Designing an antibody against a putative Se/S carrier protein-like domain

An aspartate in a helical stretch of the target sits amid hydrogen-bond donors from the starting antibody, with an arginine nearby. The target is a putative Se/S carrier protein-like domain-containing protein from Lachnospiraceae, and the binder is an antibody Fv. All structures and outcomes here come from computation, not experiment.

Target sequence: MADNGHDFITTFFSHYGAMRYKKKCDEYQIKAKLMPVPRNLSSSCGTCVGSDRLADNVLSDPSVTDEIEQIFALDEVEKNGKTQKEYQLIFPK

Starting design: VH: QVQLQQPGTELVNPGASLKMSCKTSGYTFTDNSIHWVKQTPGQGLEWIGAIYPRLDVGSYSQKFKGKATLTTDTSSSTAYMQLSSLTSEDSAVYYCARYSRYSLDYWGQGTSVTVSS VL: QIVLTQSPSSLAVSVGEKVTLSCKSSQSLFLSYYGKNILAWYQQKSGRSPKLLLHWASTRASGVPDRFTGSGSGTDFTLTISSVKAEDLAVYYCQQGLDSPTTFGGGTKLEIK

The predicted pose of the binder on its target:
Amino acid sequence: MADNGHDFITTFFSHYGAMRYKKKCDEYQIKAKLMPVPRNLSSSCGTCVGSDRLADNVLSDPSVTDEIEQIFALDEVEKNGKTQKEYQLIFPK
Amino acid sequence: QVQLQQPGTELVNPGASLKMSCKTSGYTFTDNSIHWVKQTPGQGLEWIGAIYPRLDVGSYSQKFKGKATLTTDTSSSTAYMQLSSLTSEDSAVYYCARYSRYSLDYWGQGTSVTVSS
Amino acid sequence: QIVLTQSPSSLAVSVGEKVTLSCKSSQSLFLSYYGKNILAWYQQKSGRSPKLLLHWASTRASGVPDRFTGSGSGTDFTLTISSVKAEDLAVYYCQQGLDSPTTFGGGTKLEIK
Repeated sequence: MADNGHDFITTFFSHYGAMRYKKKCDEYQIKAKLMPVPRNLSSSCGTCVGSDRLADNVLSDPSVTDEIEQIFALDEVEKNGKTQKEYQLIFPK
Repeated sequence: QVQLQQPGTELVNPGASLKMSCKTSGYTFTDNSIHWVKQTPGQGLEWIGAIYPRLDVGSYSQKFKGKATLTTDTSSSTAYMQLSSLTSEDSAVYYCARYSRYSLDYWGQGTSVTVSS
Repeated sequence: QIVLTQSPSSLAVSVGEKVTLSCKSSQSLFLSYYGKNILAWYQQKSGRSPKLLLHWASTRASGVPDRFTGSGSGTDFTLTISSVKAEDLAVYYCQQGLDSPTTFGGGTKLEIK
């Protein structure tokens, strides 16, 4: 089960990047949580941020975005006639 | 002077896809997100989503997931929206607008899309 | 999502009159980090795109005349035009930028005469 209650998972090159992103989300009242990277995803750092939306002010700030490794969006996919939720890579590319 | 330029009119067939442009000038393209807004006479202004040019990543309202795809070309300072599987309900004016400080401070002229029946 | 309700839906006034337009939010728009209410007002003249009038409820955008003022906080917001001019014929929209999806009010159509 890939659904952990967040529409987006953001991974970072460092723990500092994750903490800075979380702090910025808090400043903009975006619901976000520091958490371990889900087992089915891999990243350079074992800490990620789960959030319910992407933040305009945060994603326009290079001091934050330079630390972002990956962004995943939770999306519905159909497998064997069943609808299930999986994280899809939306950044990079 | 900040400007966002959009094509004025697009006529398209049902079932087709349409990719429309929003060419920006007068500021550093990667400093601000570009938001897309749909306007119809009966439904007013509806937020479609936003594109964050520094990462080329889109965020979408639930209603427009699967309908709209937002991208950028940083080398030309241009944002794009692609609408898929067009129906008559997609006939509307579509605006791009620059986000700054929690509001949309500059708007394109709008692209009037007509999906023929 | 946050619903914005504008009233009246339309009104007609004479040049020189004071006009008050209401925007009510289903949730508070106050952002404590900045001490500001995240509400914007836009003017849209027929055949044209919206133009930003006010942001943070009461801060005028560049080039917007002094006759446009914004007030209110939390859930109740007002756009006031102190002395209407003929060129103010437009639809006025409020918008909240606090929560995703950002949402707009239904608009108030201001007619002259």

Numbering runs sequentially along each chain. That aspartate, target Asp56, initially accepts hydrogen bonds from heavy-chain Ser33, His35 and Tyr52, while target Arg53 forms a salt bridge with light-chain Asp99.

The first variant has aspartate in place of heavy-chain Leu55 and phenylalanine in place of both heavy-chain Tyr99 and light-chain Tyr34. Its predicted effect is to reduce binding sharply, and no reliable pose emerges. Leu55 lies against target Thr65 and Phe91, Tyr99 hydrogen-bonds to target Asn57, and Tyr34 touches target Tyr28. A charge beside Phe91 or the missing hydroxyls could be responsible.

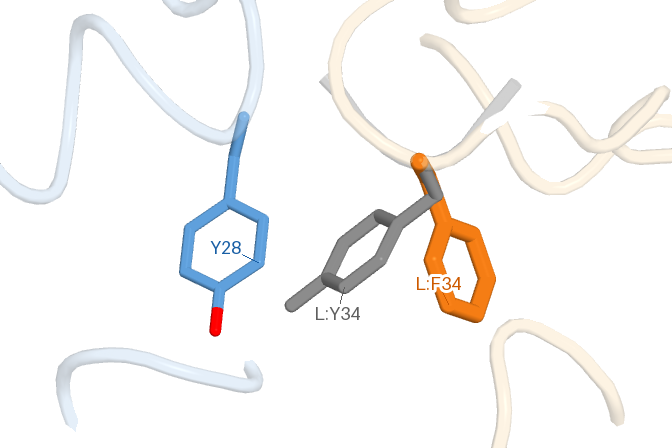
Phenylalanine in place of light-chain Tyr34, overlaid on the earlier pose near target Tyr28, with the old side chain gray, the new orange and the target blue. Dashes in these pictures mark polar contacts in a single prediction; only those that persist from model to model count as bonds in the text.

Serine in place of light-chain Gly97 is predicted to be strongly affinity-reducing. The glycine has no steady target contact, and the variant cannot be placed with confidence, so contacts offer no explanation. Perhaps this loop needs glycine's flexibility.

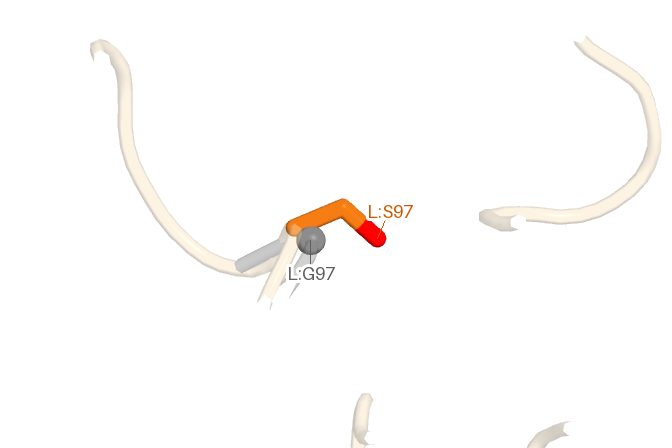
Serine in place of light-chain Gly97, overlaid on the earlier pose, with no target residue close enough to draw.

Next come serine in place of heavy-chain Tyr99, methionine in place of light-chain Ser32 and isoleucine in place of light-chain Tyr33. This looks like a large step backward in the model, which finds no dependable pose. The original residues contact target Asp56 and Asn57, Gln29, and Glu27, respectively. Removing two aromatic rings may cost too much contact surface.

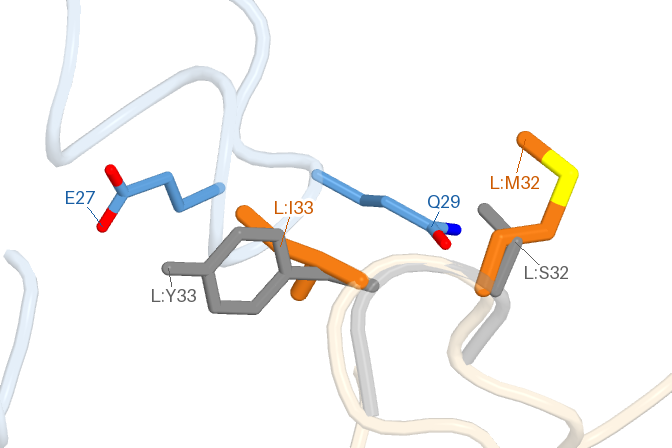
Light-chain methionine 32 and isoleucine 33 in place of serine and tyrosine, overlaid on the earlier pose near target Glu27 and Gln29.

With glutamate in place of heavy-chain Asp31, the binder is predicted to hold the target more tightly than the starting design does. Both acids only graze target Ser60, so the contacts do not explain the gain. This becomes the best design so far.

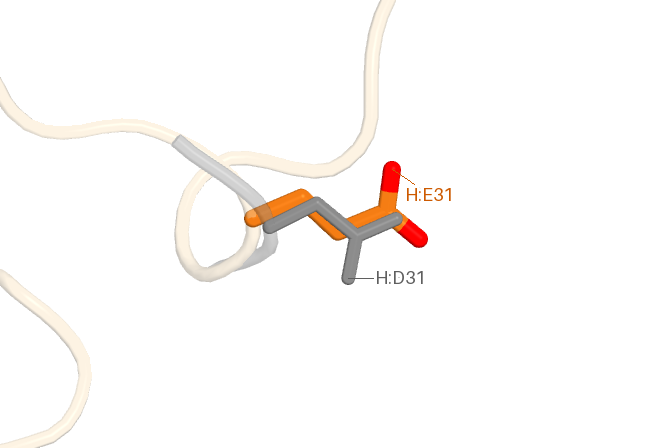
Glutamate in place of heavy-chain Asp31, with no target residue close enough to draw.

Tyrosine in place of light-chain Ser100 does essentially nothing to predicted binding. It keeps serine's contact with target Arg53 and adds a hydrogen bond to target Asp56. Other contacts form too, but the light-chain Asp99 salt bridge disappears, as does a hydrogen bond from heavy-chain Tyr102 to target Asn57. Gains and losses may cancel, and serine stays.

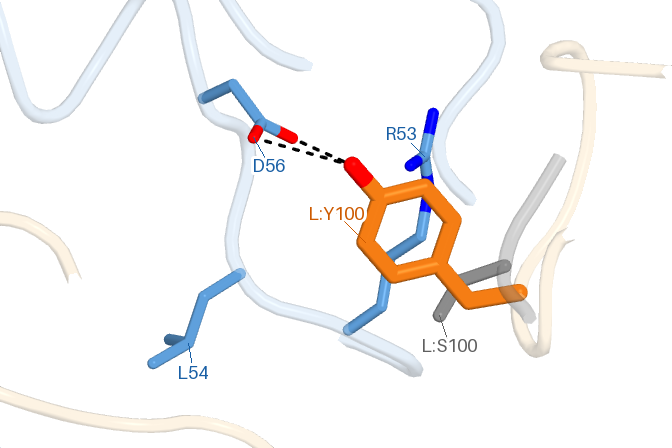
Tyrosine in place of light-chain Ser100, beside target Arg53, Leu54 and Asp56.

Histidine in place of heavy-chain Asn32 is computed to be affinity-reducing. Asparagine brushes target Ser60, whereas histidine finds no steady partner and the pose shifts. The ring may fit poorly in this setting, and asparagine stays.

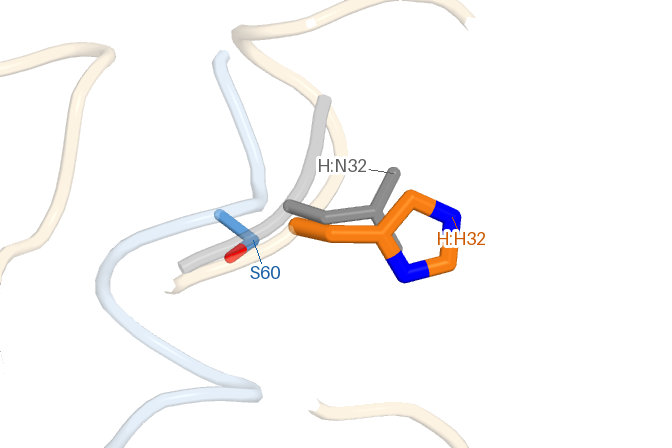
Histidine in place of heavy-chain Asn32, near target Ser60.

Another variant has serine in place of Glu31, glycine in place of Ser33 and histidine in place of Tyr99, all heavy-chain. The prediction is a major setback, with no trustworthy pose. The helpful glutamate is gone, and both other replacements alter residues touching target Asp56, so no single cause stands out.

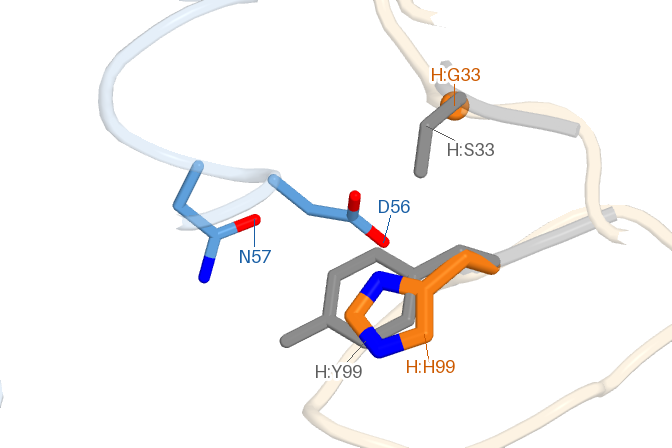
Heavy-chain glycine 33 and histidine 99 in place of serine and tyrosine, with target Asp56 and Asn57.

With histidine in place of heavy-chain Asn32, aspartate in place of heavy-chain Arg101 and tyrosine in place of light-chain Ser100, the binder is expected to hold on more tightly than the best design so far. The tyrosine rests against target Arg53 and Asp56 and hydrogen-bonds to the latter. Histidine only skims target Ser60, and neither residue at heavy-chain 101 steadily contacts the target. Since neither histidine nor tyrosine helps alone, the gain may come from the charge reversal or from the combination. All three are carried forward.

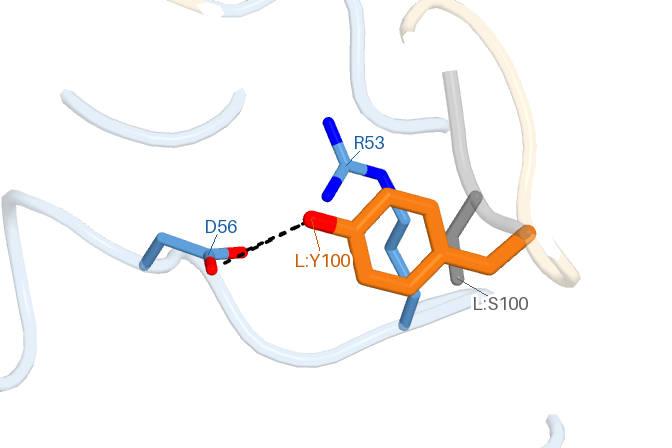
Tyrosine in place of light-chain Ser100, with target Arg53 and Asp56.

Now take valine in place of both heavy-chain Thr30 and light-chain Leu31, and glycine in place of light-chain Tyr100. The modelled effect is to weaken binding. Heavy-chain 30 still just reaches target Ser60, but light-chain Val31 keeps only target Gln29, losing Tyr28. Glycine gives up target Asp56 and scarcely meets Arg53. The smaller light-chain residues probably leave gaps, and the variant is dropped.

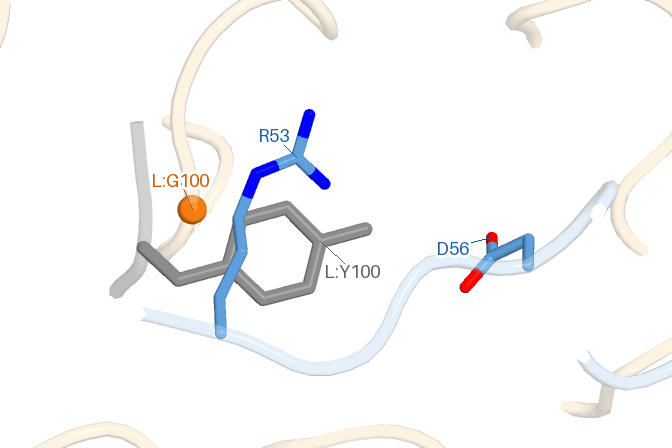
Glycine in place of light-chain Tyr100, near target Arg53 and Asp56.

Glycine in place of heavy-chain Ser33, glutamate in place of heavy-chain Tyr99 and asparagine in place of light-chain Asp99 are together predicted to be strongly affinity-enhancing. The pose shifts. Gly33 hydrogen-bonds to target Asp56 through its backbone, and heavy-chain His32 takes over from His35 as another partner. Where tyrosine simply lay against target Asp56, Glu99 bonds to its backbone and forms a salt bridge with target Arg53, plausibly outweighing the repulsion between the two acids. Light-chain Asn99 touches target Asp52, which the previously idle aspartate might have repelled. Credit belongs to the set, which becomes the best design so far.

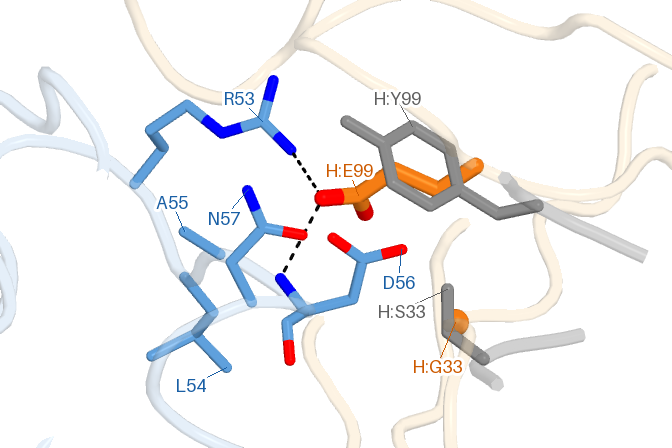
Heavy-chain glycine 33 and glutamate 99 in place of serine and tyrosine, with target residues Arg53 through Asn57.

Asparagine in place of heavy-chain Gly33 looks, by computation, like a severe step backward, leaving no convincing pose. Glycine brings its backbone right up to target Asp56, and this arrangement probably lacks room for asparagine, although serine fitted the earlier one.

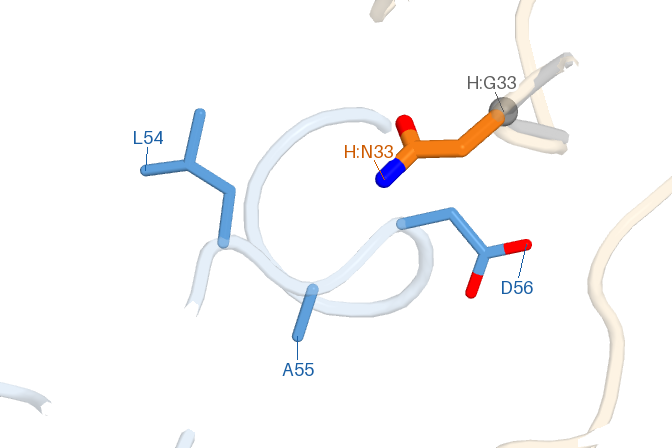
Asparagine in place of heavy-chain Gly33, overlaid on the earlier pose beside target Leu54, Ala55 and Asp56.

With proline in place of heavy-chain Tyr52, the predicted hold is far looser, and the pose is uncertain. Tyrosine covers target Leu54, Ala55, Asp56 and Leu59 and hydrogen-bonds to the Leu54 backbone. Proline lacks both the reach and the hydroxyl, and may distort the loop.

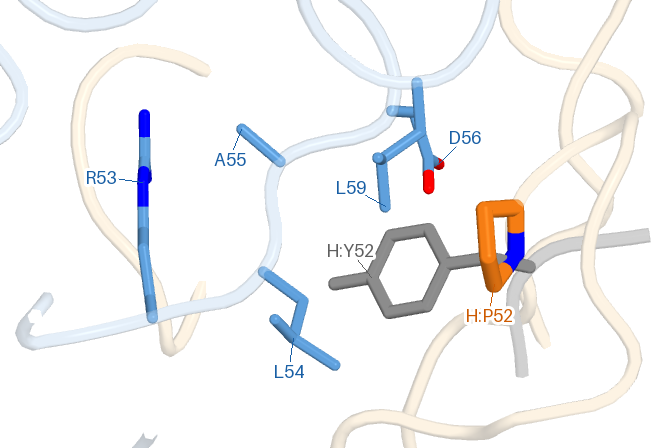
Proline in place of heavy-chain Tyr52, facing target Leu54, Ala55, Asp56 and Leu59.

Lysine in place of Gly33, leucine in place of Val57 and glycine in place of Ser59, all heavy-chain, greatly reduce predicted binding and leave the docking unresolved. Val57 sits against target Ile90 and Phe91, and Ser59 against target Phe8. Lysine might seem a match for target Asp56, but crowding at position 33 is a reasonable suspect, given the asparagine result.

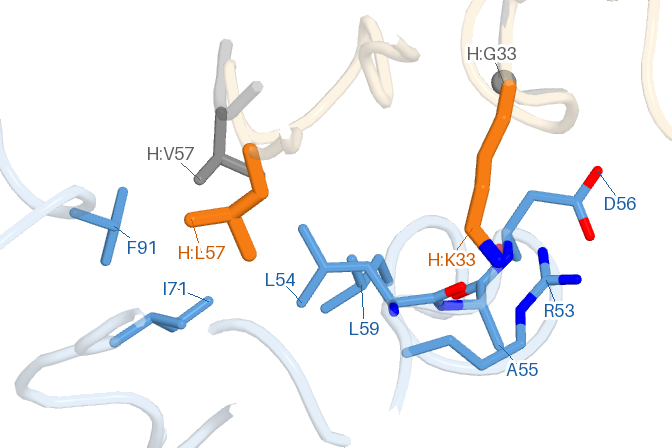
Heavy-chain lysine 33 and leucine 57 in place of glycine and valine, overlaid on the earlier pose with target Leu54, Asp56, Ile71 and Phe91.

Valine in place of heavy-chain Tyr52, glutamine in place of heavy-chain Asp56 and serine in place of light-chain Tyr34 are jointly predicted to be affinity-reducing. Valine still touches target Asp56 and Leu59 but loses Leu54 and Ala55. Glutamine forfeits a salt bridge with target Lys93. Serine touches only target Gln29, surrendering hydrogen bonds to target Asp26 and the Ile30 backbone. New contacts elsewhere apparently fail to compensate, and the variant is dropped.

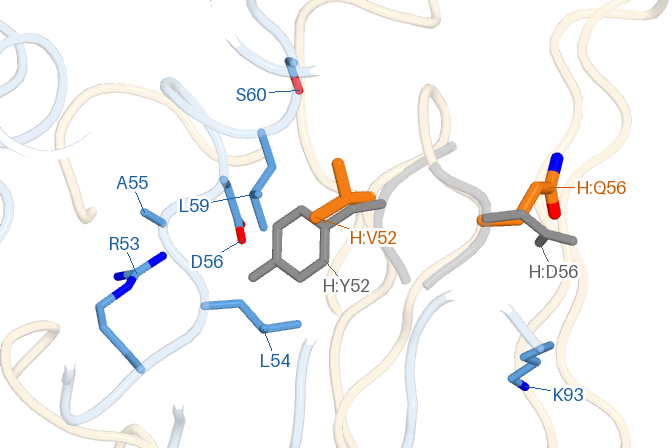
Heavy-chain valine 52 and glutamine 56 in place of tyrosine and aspartate, with target Leu54, Asp56, Leu59 and Lys93.

Consider phenylalanine in place of Tyr52, asparagine in place of Arg54 and tryptophan in place of Glu99, all heavy-chain. This looks like a steep decline in the model, with no credible pose. Phenylalanine lacks tyrosine's hydroxyl, asparagine may not reach arginine's hydrogen-bond partner, target Thr65, and tryptophan cannot form the salt bridge with target Arg53. Any of these could matter.

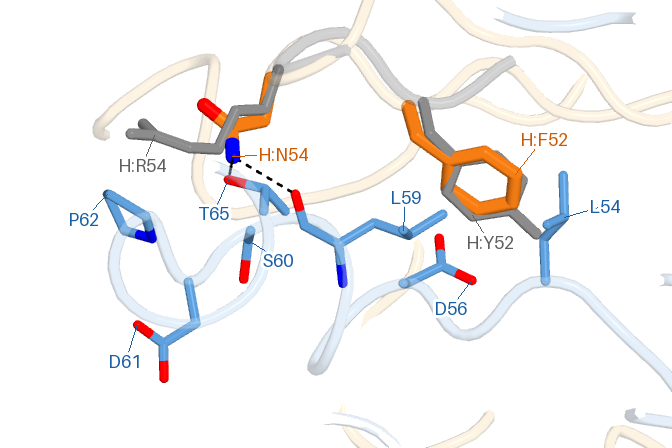
Heavy-chain phenylalanine 52 and asparagine 54 in place of tyrosine and arginine, with target Leu54, Ser60, Pro62 and Thr65.

The best design overall carries heavy-chain Glu31, His32, Gly33, Glu99 and Asp101, with light-chain Asn99 and Tyr100. It is predicted to bind far better than the start, through a confidently modelled interface.

Final design: VH: QVQLQQPGTELVNPGASLKMSCKTSGYTFTEHGIHWVKQTPGQGLEWIGAIYPRLDVGSYSQKFKGKATLTTDTSSSTAYMQLSSLTSEDSAVYYCARESDYSLDYWGQGTSVTVSS VL: QIVLTQSPSSLAVSVGEKVTLSCKSSQSLFLSYYGKNILAWYQQKSGRSPKLLLHWASTRASGVPDRFTGSGSGTDFTLTISSVKAEDLAVYYCQQGLNYPTTFGGGTKLEIK

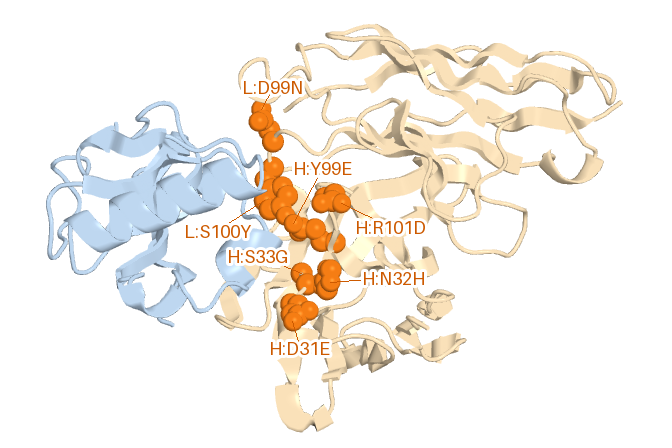
The final complex, with the target pale blue, the binder pale orange and side chains that differ from the start as orange spheres.

The predictions favor a binder centered on target Arg53 through Asp56. Target Asp56 takes hydrogen bonds from heavy-chain His32 and the Gly33 backbone, while target Arg53 pairs with an acid at heavy-chain 99. Tyrosines at heavy-chain 52 and light-chain 100 supply both surface and hydrogen bonds around target Leu54. Farther out, the favored design offers nonpolar heavy-chain 55 and 57 to target Phe91, an acid at heavy-chain 56 to target Lys93, and tyrosine at light-chain 34 to target Asp26, though these are tested only in combination. The predictions argue against enlarging heavy-chain Gly33 or light-chain Gly97, and against trading the interface tyrosines for small residues in this final pose.